The target is a Fic family protein from Pseudomonadota.

Target sequence: MYPPSYPPSYPQAIKLLTSLNNYDNQVITRQEWMDLLGLKDSRNFRKVYLNPALTAGLIEMTIPDKPNSPNQQYRLTTLGKAVVK

Starting binder sequence: SSKEREAILYVANGNADYINGEGKLESVKEIAEKIEKNLGISKSRAYEILEIVYEGYKELYEKNRNRFTKEQREKLEEIIKFLEELKKYLSQ

This is the structural model for those sequences.
Amino acid sequence: MYPPSYPPSYPQAIKLLTSLNNYDNQVITRQEWMDLLGLKDSRNFRKVYLNPALTAGLIEMTIPDKPNSPNQQYRLTTLGKAVVK
Amino acid sequence: SSKEREAILYVANGNADYINGEGKLESVKEIAEKIEKNLGISKSRAYEILEIVYEGYKELYEKNRNRFTKEQREKLEEIIKFLEELKKYLSQ
């Protein structure tokens, strides 16, 4: 069975991916990303923006073996790039 | 286009549980019909969107193959079979 609806955060997903697509570097840390978007609540950012994008395969970790690494960064996947092109 | 971005996100979010090992992969025809009905995108275009999404999944899985559990390797095989079936509809 196909899931019944888009997530309520569709505009937020586009905003997230677009901001990374326009970023000078191909990779960004969580804090840099929050700063870029003007967001201060780290738990909410992970829940509403970061984790859904990871789960949907739109972004990926640069250090997947250490998900909680303080040096963790994120980049767009090929699928994520297709969304914002 | 805006509709294409919406459709990609629709499929990607709809398959999130499947990607994490919790959901069930629907057939190519079943997913294409839902895209057409719910988003107003032709079946021909829906098949093209499915190719974009599932080729992206295949790439992501292959990139991480050395870290895979048995379940994740089985999901890669299912994605490959899905893409093989999809080719039939893309050639029409």

All structures and binding effects described here were computed, not measured.

## Step 1: A12Y

A12Y was expected to weaken the complex severely. In the starting binder, A12 sat on helix 1 and only grazed target A56 and L79. With tyrosine there, the binder could not be placed reliably on the target. A likely reading is that there was no room for an aromatic ring, so light contact need not mean spare space. The mutation was dropped.

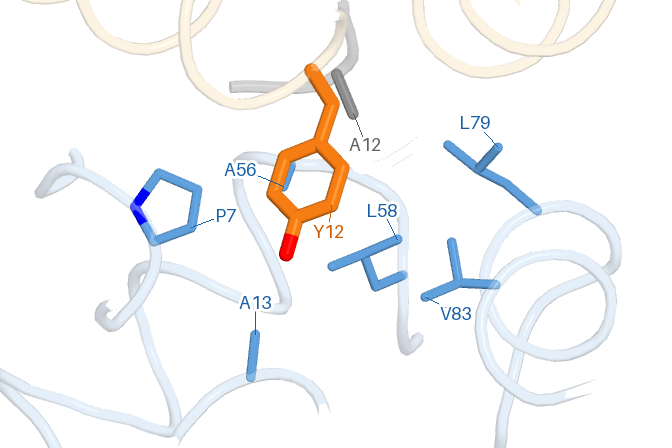
Binder A12Y near target A56, L58 and L79, with the old side chain in gray, the new one in orange and target residues in blue. The close-ups each come from a single predicted structure, whose polar contacts are dashed; the discussion ignores those that don't recur across predictions.

## Step 2: R67K

The R67K variant, built from the unchanged parent sequence, was the weaker predicted binder. R67 on helix 3 had rested against target P64, hydrogen-bonded to its backbone and formed a salt bridge with target D65. The variant gave no trustworthy pose. Lysine keeps the charge, which suggests that arginine's flat, hydrogen-bonding guanidinium group mattered too. R67 stayed.

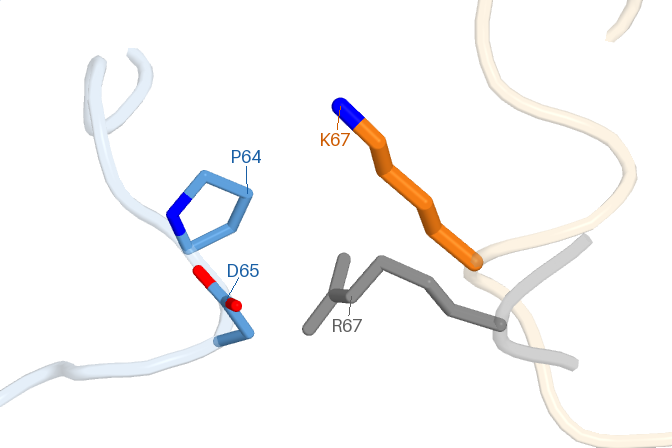
Binder R67K beside target P64 and D65.

## Step 3: L60N

Modelled binding after L60N was worse than that of the parent sequence. L60 on helix 3 had made only glancing contact with target G57, E60 and T77, and the variant's placement was uncertain, so the contacts explain little. Partly burying a polar amide may have been costly. Leucine was retained.

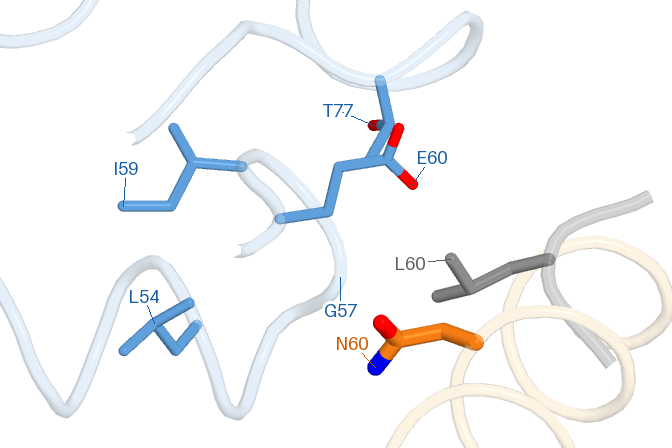
Binder L60N with target G57, E60 and T77.

## Step 4: K63E

Following K63E, the binder was predicted to hold the target less tightly. K63 on helix 3 had formed a salt bridge with target E60. No dependable pose emerged for the variant, but reversing the charge presumably turned that attraction into repulsion. The parent sequence stood.

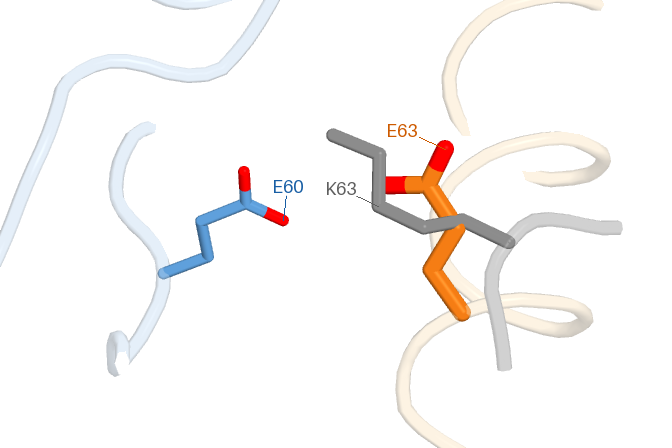
Binder K63E next to target E60.

## Step 5: N13L

As for N13L, the design was computed to bind about as well as before. On helix 1, N13 had touched target P7, whereas leucine reached target P7, Y10, A13 and L58. The pose shifted, bringing binder I19 onto target T55 and binder R67 onto target M61. Meanwhile binder E6 left target Y10, and binder E59 lost its hydrogen bond to target T78. Gains and losses may have cancelled, and the parent sequence was unchanged.

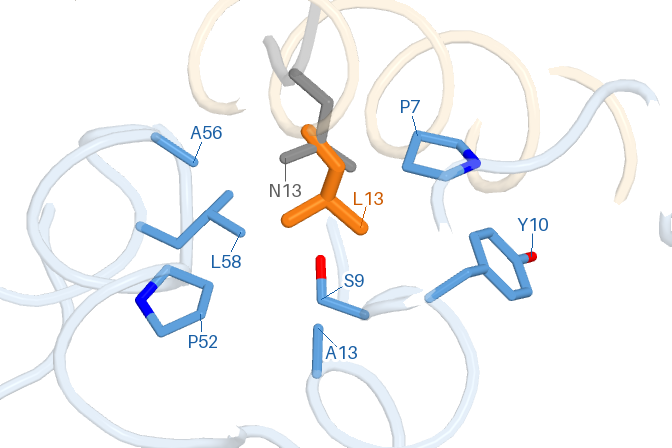
Binder N13L among target P7, Y10, A13 and L58.

## Step 6: E6K+E26S

With E6K+E26S, predicted affinity decreased. Binder E6 on helix 1 had lain against target Y6 and Y10, while binder E26, in a loop, had no lasting contact. The variant could not be positioned with confidence. Location makes E6K the likelier cause, but the mutations were not separated, and both were discarded.

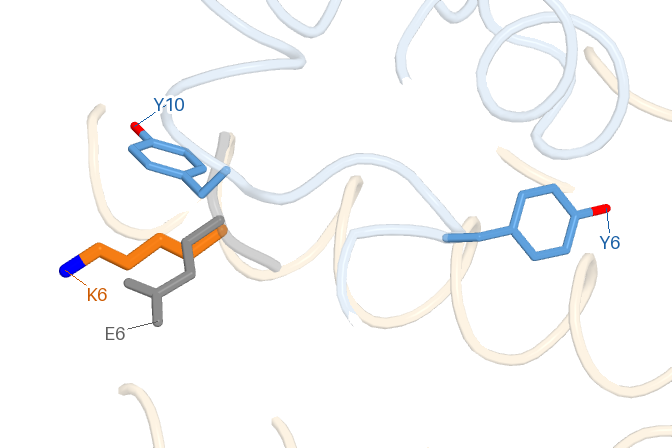
Binder E6K with target Y6 and Y10.

## Step 7: G56A+K63R+N64Q

G56A+K63R+N64Q was expected to strengthen the complex. All three sat on binder helix 3. G56 had lacked a steady contact, and alanine now met target L79. R63 preserved the salt bridge to target E60. N64 had merely brushed target P64, but the longer glutamine lay against target E60, M61 and P64 and hydrogen-bonded to the M61 backbone.

Binder R67 also gained packing and a backbone hydrogen bond at target L54, and binder I19 met target T55. Binder E6 lost its contact with target Y10, and binder E59 its hydrogen bond to target T78. Longer reach and a steadier helix without glycine could both have helped, though no single mutation can be credited. This became the parent sequence.

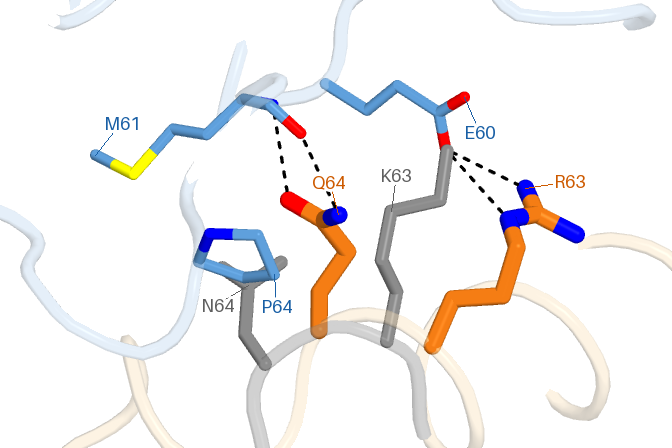
Binder N64Q and K63R near target E60, M61 and P64, with the old binder laid onto the new pose.

## Step 8: N20H

The N20H variant of the new parent sequence was predicted to bind neither more nor less strongly. N20 on helix 1 had skimmed target T55, and histidine made fuller contact with it. Elsewhere there were trades: binder E59 regained its hydrogen bond to target T78, for example, while binder A12 and Y57 lost packing against target A56 and binder I19 left target T55. The exchange apparently netted little, and N20H was not kept.

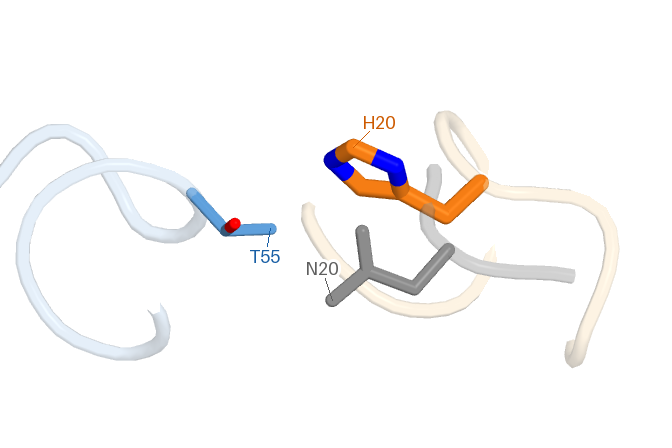
Binder N20H beside target T55.

## Step 9: Y57H

Computed binding after Y57H was worse than that of the parent sequence. Y57 on helix 3 had both pressed against target A56 and hydrogen-bonded to its backbone, and histidine kept only the bond. The pose moved, adding contacts around target E60 and T77 but pulling binder A16 off target T55 and A56, and binder I19 off target T55. The larger ring may have helped seat helix 1. Tyrosine stayed.

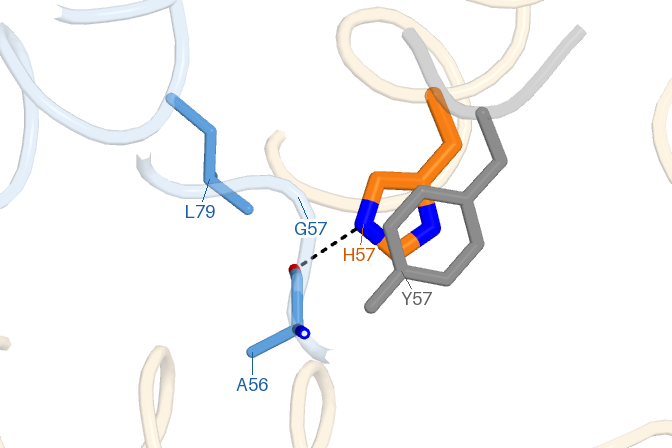
Binder Y57H with target A56, G57 and L79.

## Step 10: N20L

Following N20L, the binder was predicted to grip the target more tightly. Leucine turned a marginal touch on target T55 into steady packing, with no contacts changing elsewhere. Histidine had reached that threonine too, so the advantage plausibly came from a nonpolar side chain that suited its methyl group and left neighbouring contacts intact. N20L was carried forward.

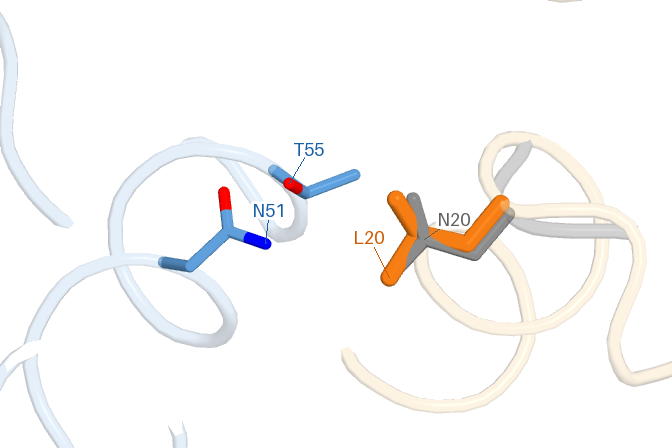
Binder N20L near target N51 and T55.

## Step 11: N13L

As for N13L on the updated parent sequence, modelled binding ended up better. Binder N13 had been touching target Y10, and leucine covered target P7, Y10 and A13, a largely nonpolar patch. Unlike in step 5, the pose held and nothing was lost elsewhere. The intervening mutations may have anchored the binder enough for the extra packing to pay off, so a neutral mutation can deserve a retest. This time it was kept.

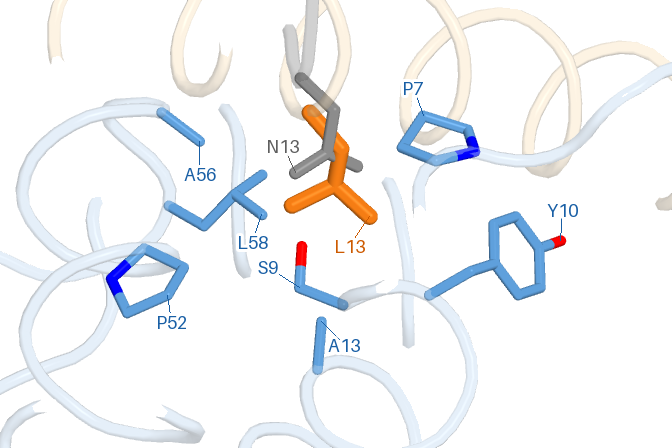
Binder N13L with target P7, Y10 and A13.

## Step 12: Y10H+L13E+R63E

With Y10H+L13E+R63E, predicted affinity fell sharply. Binder Y10 on helix 1 had grazed target S5, Y6 and Y10, and histidine settled against target Y6. L13E exchanged the nonpolar packing for a hydrogen bond to target S9. R63E replaced the salt bridge with a negative charge close to target E60. Lost packing and repulsion are both plausible causes, the latter echoing step 4, but their shares are unknown. None of the three was kept.

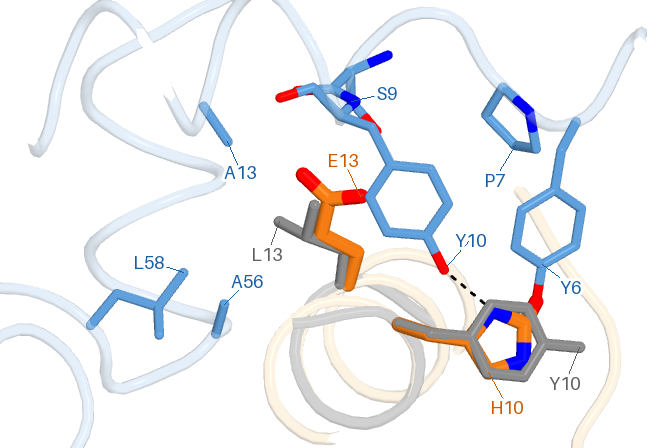
Binder L13E and Y10H near target Y6, P7, S9 and Y10.

## Step 13: I52V+A56V

I52V+A56V was expected to weaken the complex greatly. Locally, little changed on helix 3: binder position 52 still skimmed target L79, and position 56 still rested on it. However, binder A12 lost its packing against target A56, binder Y57 its hydrogen bond to that residue's backbone, and binder R63 its salt bridge to target E60. A branched valine at binder position 56 may have wedged the surfaces apart, although I52V could have contributed. Both were dropped.

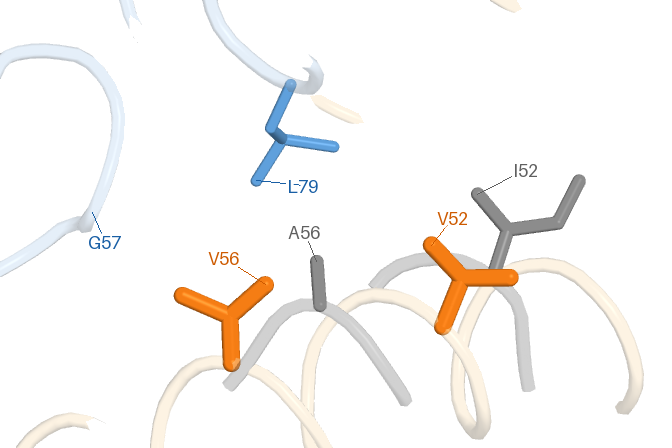
Binder A56V and I52V beside target G57 and L79.

## Step 14: L9E

The L9E variant was a weaker predicted binder than the parent sequence. L9 on helix 1 had nestled among target Y10, I14 and V83, of which glutamate retained only I14. Binder R5 and L13 also lost contacts with target V83 and A13, respectively. A carboxylate in this greasy patch probably cost more than a new hydrogen bond from binder D17 to target S9 returned. L9 remained.

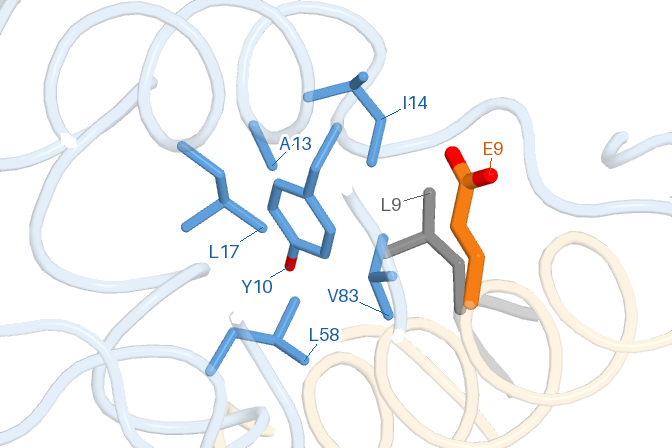
Binder L9E among target Y10, I14, L58 and V83.

## Step 15: R5W+Y10R+A16K

Modelled binding after R5W+Y10R+A16K was worse than that of the parent sequence. All three lay on binder helix 1. R5 had contacted target A82 and V83, whereas tryptophan met target Y10, I14 and V83. Y10R gave up a few faint contacts, and A16K added target P52 to its existing partners, T55 and A56. Binder L13 lost target A13, while binder E6 regained target Y10. These contacts do not clearly explain the decline, and the set was discarded.

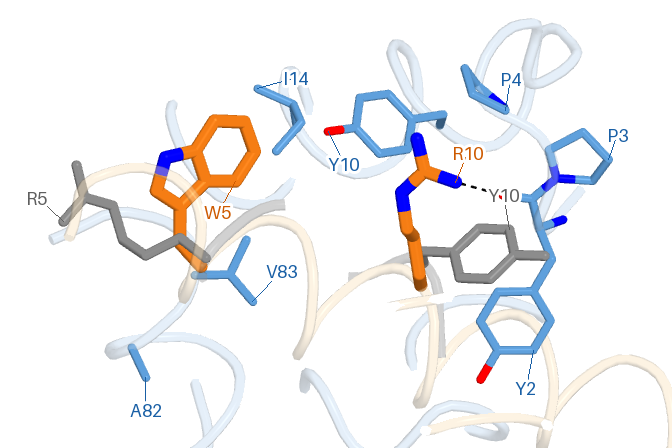
Binder R5W and Y10R with target Y10, I14, A82 and V83.

## Step 16: R5K+L39Y

Following R5K+L39Y, the design was predicted to bind more tightly. Binder K5 let go of target A82, stayed on target V83 and added a hydrogen bond to the backbone of target K85. On helix 2, L39 had made no persistent contact, but tyrosine reached target P4, and aromatic rings often pair well with proline. Either mutation or both could account for the gain, and they entered the parent sequence together.

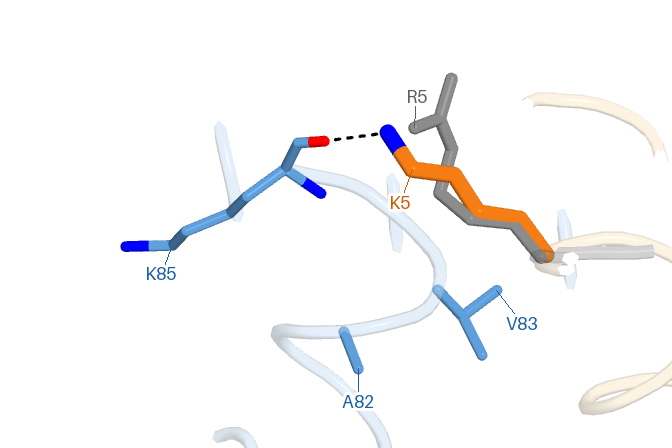
Binder R5K near target A82, V83 and K85.

## Step 17: Y39M

As for Y39M, computed binding ended up about the same. Methionine lay against target Y6, where tyrosine had met target P4. One contact with this target loop seemingly substituted for another, so a ring did not appear essential. Binder Y39 stayed.

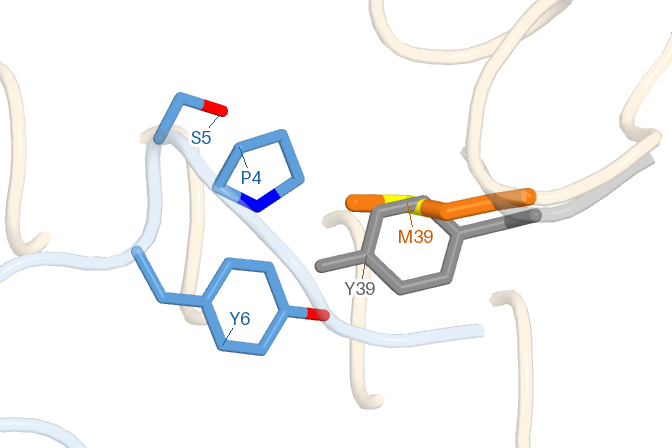
Binder Y39M beside target P4, S5 and Y6.

## Step 18: N66D

With N66D, predicted affinity roughly matched that of the parent sequence. N66 on helix 3 had hydrogen-bonded to target D65, and aspartate remained in contact without that bond. The contacts do not explain why neighbouring acids were tolerated, though solvent exposure might. The mutation was not adopted.

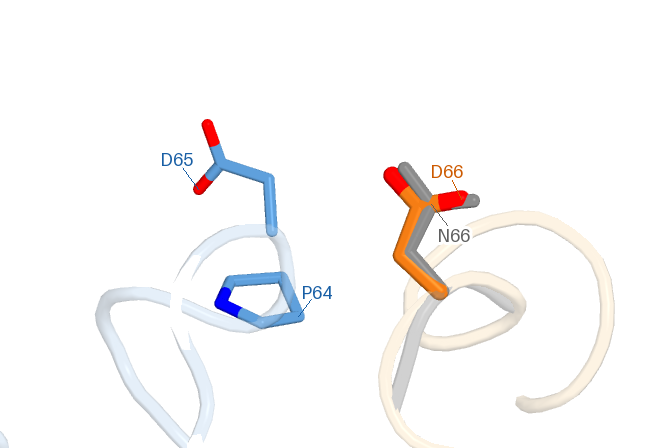
Binder N66D with target P64 and D65.

## The final design and what the target wants

The best design came from step 16 and was predicted to bind far better than the start. It carried R5K+N13L+N20L+L39Y+G56A+K63R+N64Q.

Final binder sequence: SSKEKEAILYVALGNADYILGEGKLESVKEIAEKIEKNYGISKSRAYEILEIVYEAYKELYERQRNRFTKEQREKLEEIIKFLEELKKYLSQ

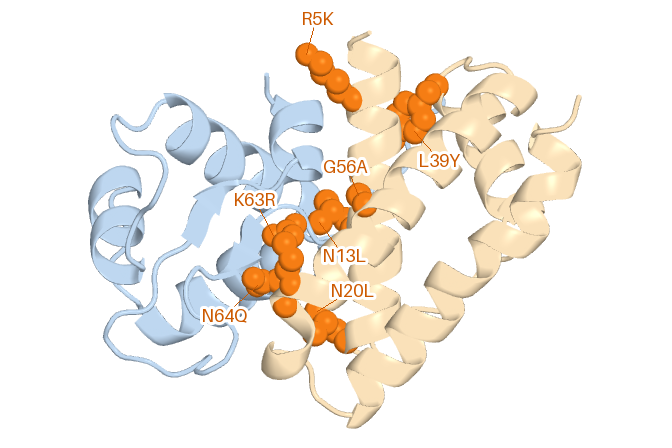
The whole final complex, with the target in pale blue, the binder in pale orange and side chains that differ from the start as orange spheres.

The predictions favored a nonpolar face on binder helix 1. Binder I8, L9 and L13 covered the surface formed by target P7, Y10, A13, I14, L58, L79 and V83, while binder A16, I19 and L20 gathered around target T55. Small residues appeared to suit binder position 12, against target A56 and L58, and position 56, which joined binder V53 against target L79. Binder K5 and Y39 were favored as a pair, with methionine doing about as well at 39.

Further along helix 3, the predictions favored specific polar partners. Binder Y57 supplied both packing and a backbone hydrogen bond at target A56, and a positive residue at binder position 63 faced target E60. Binder Q64 and R67 reached the backbones of target M61 and L54, respectively.

The predictions argued against acids at binder positions 9 and 63, a large ring at 12, histidine at 57, asparagine at 60 and lysine at 67. An acid at 13 and valine at 56 also looked best avoided, although each was seen only alongside other mutations.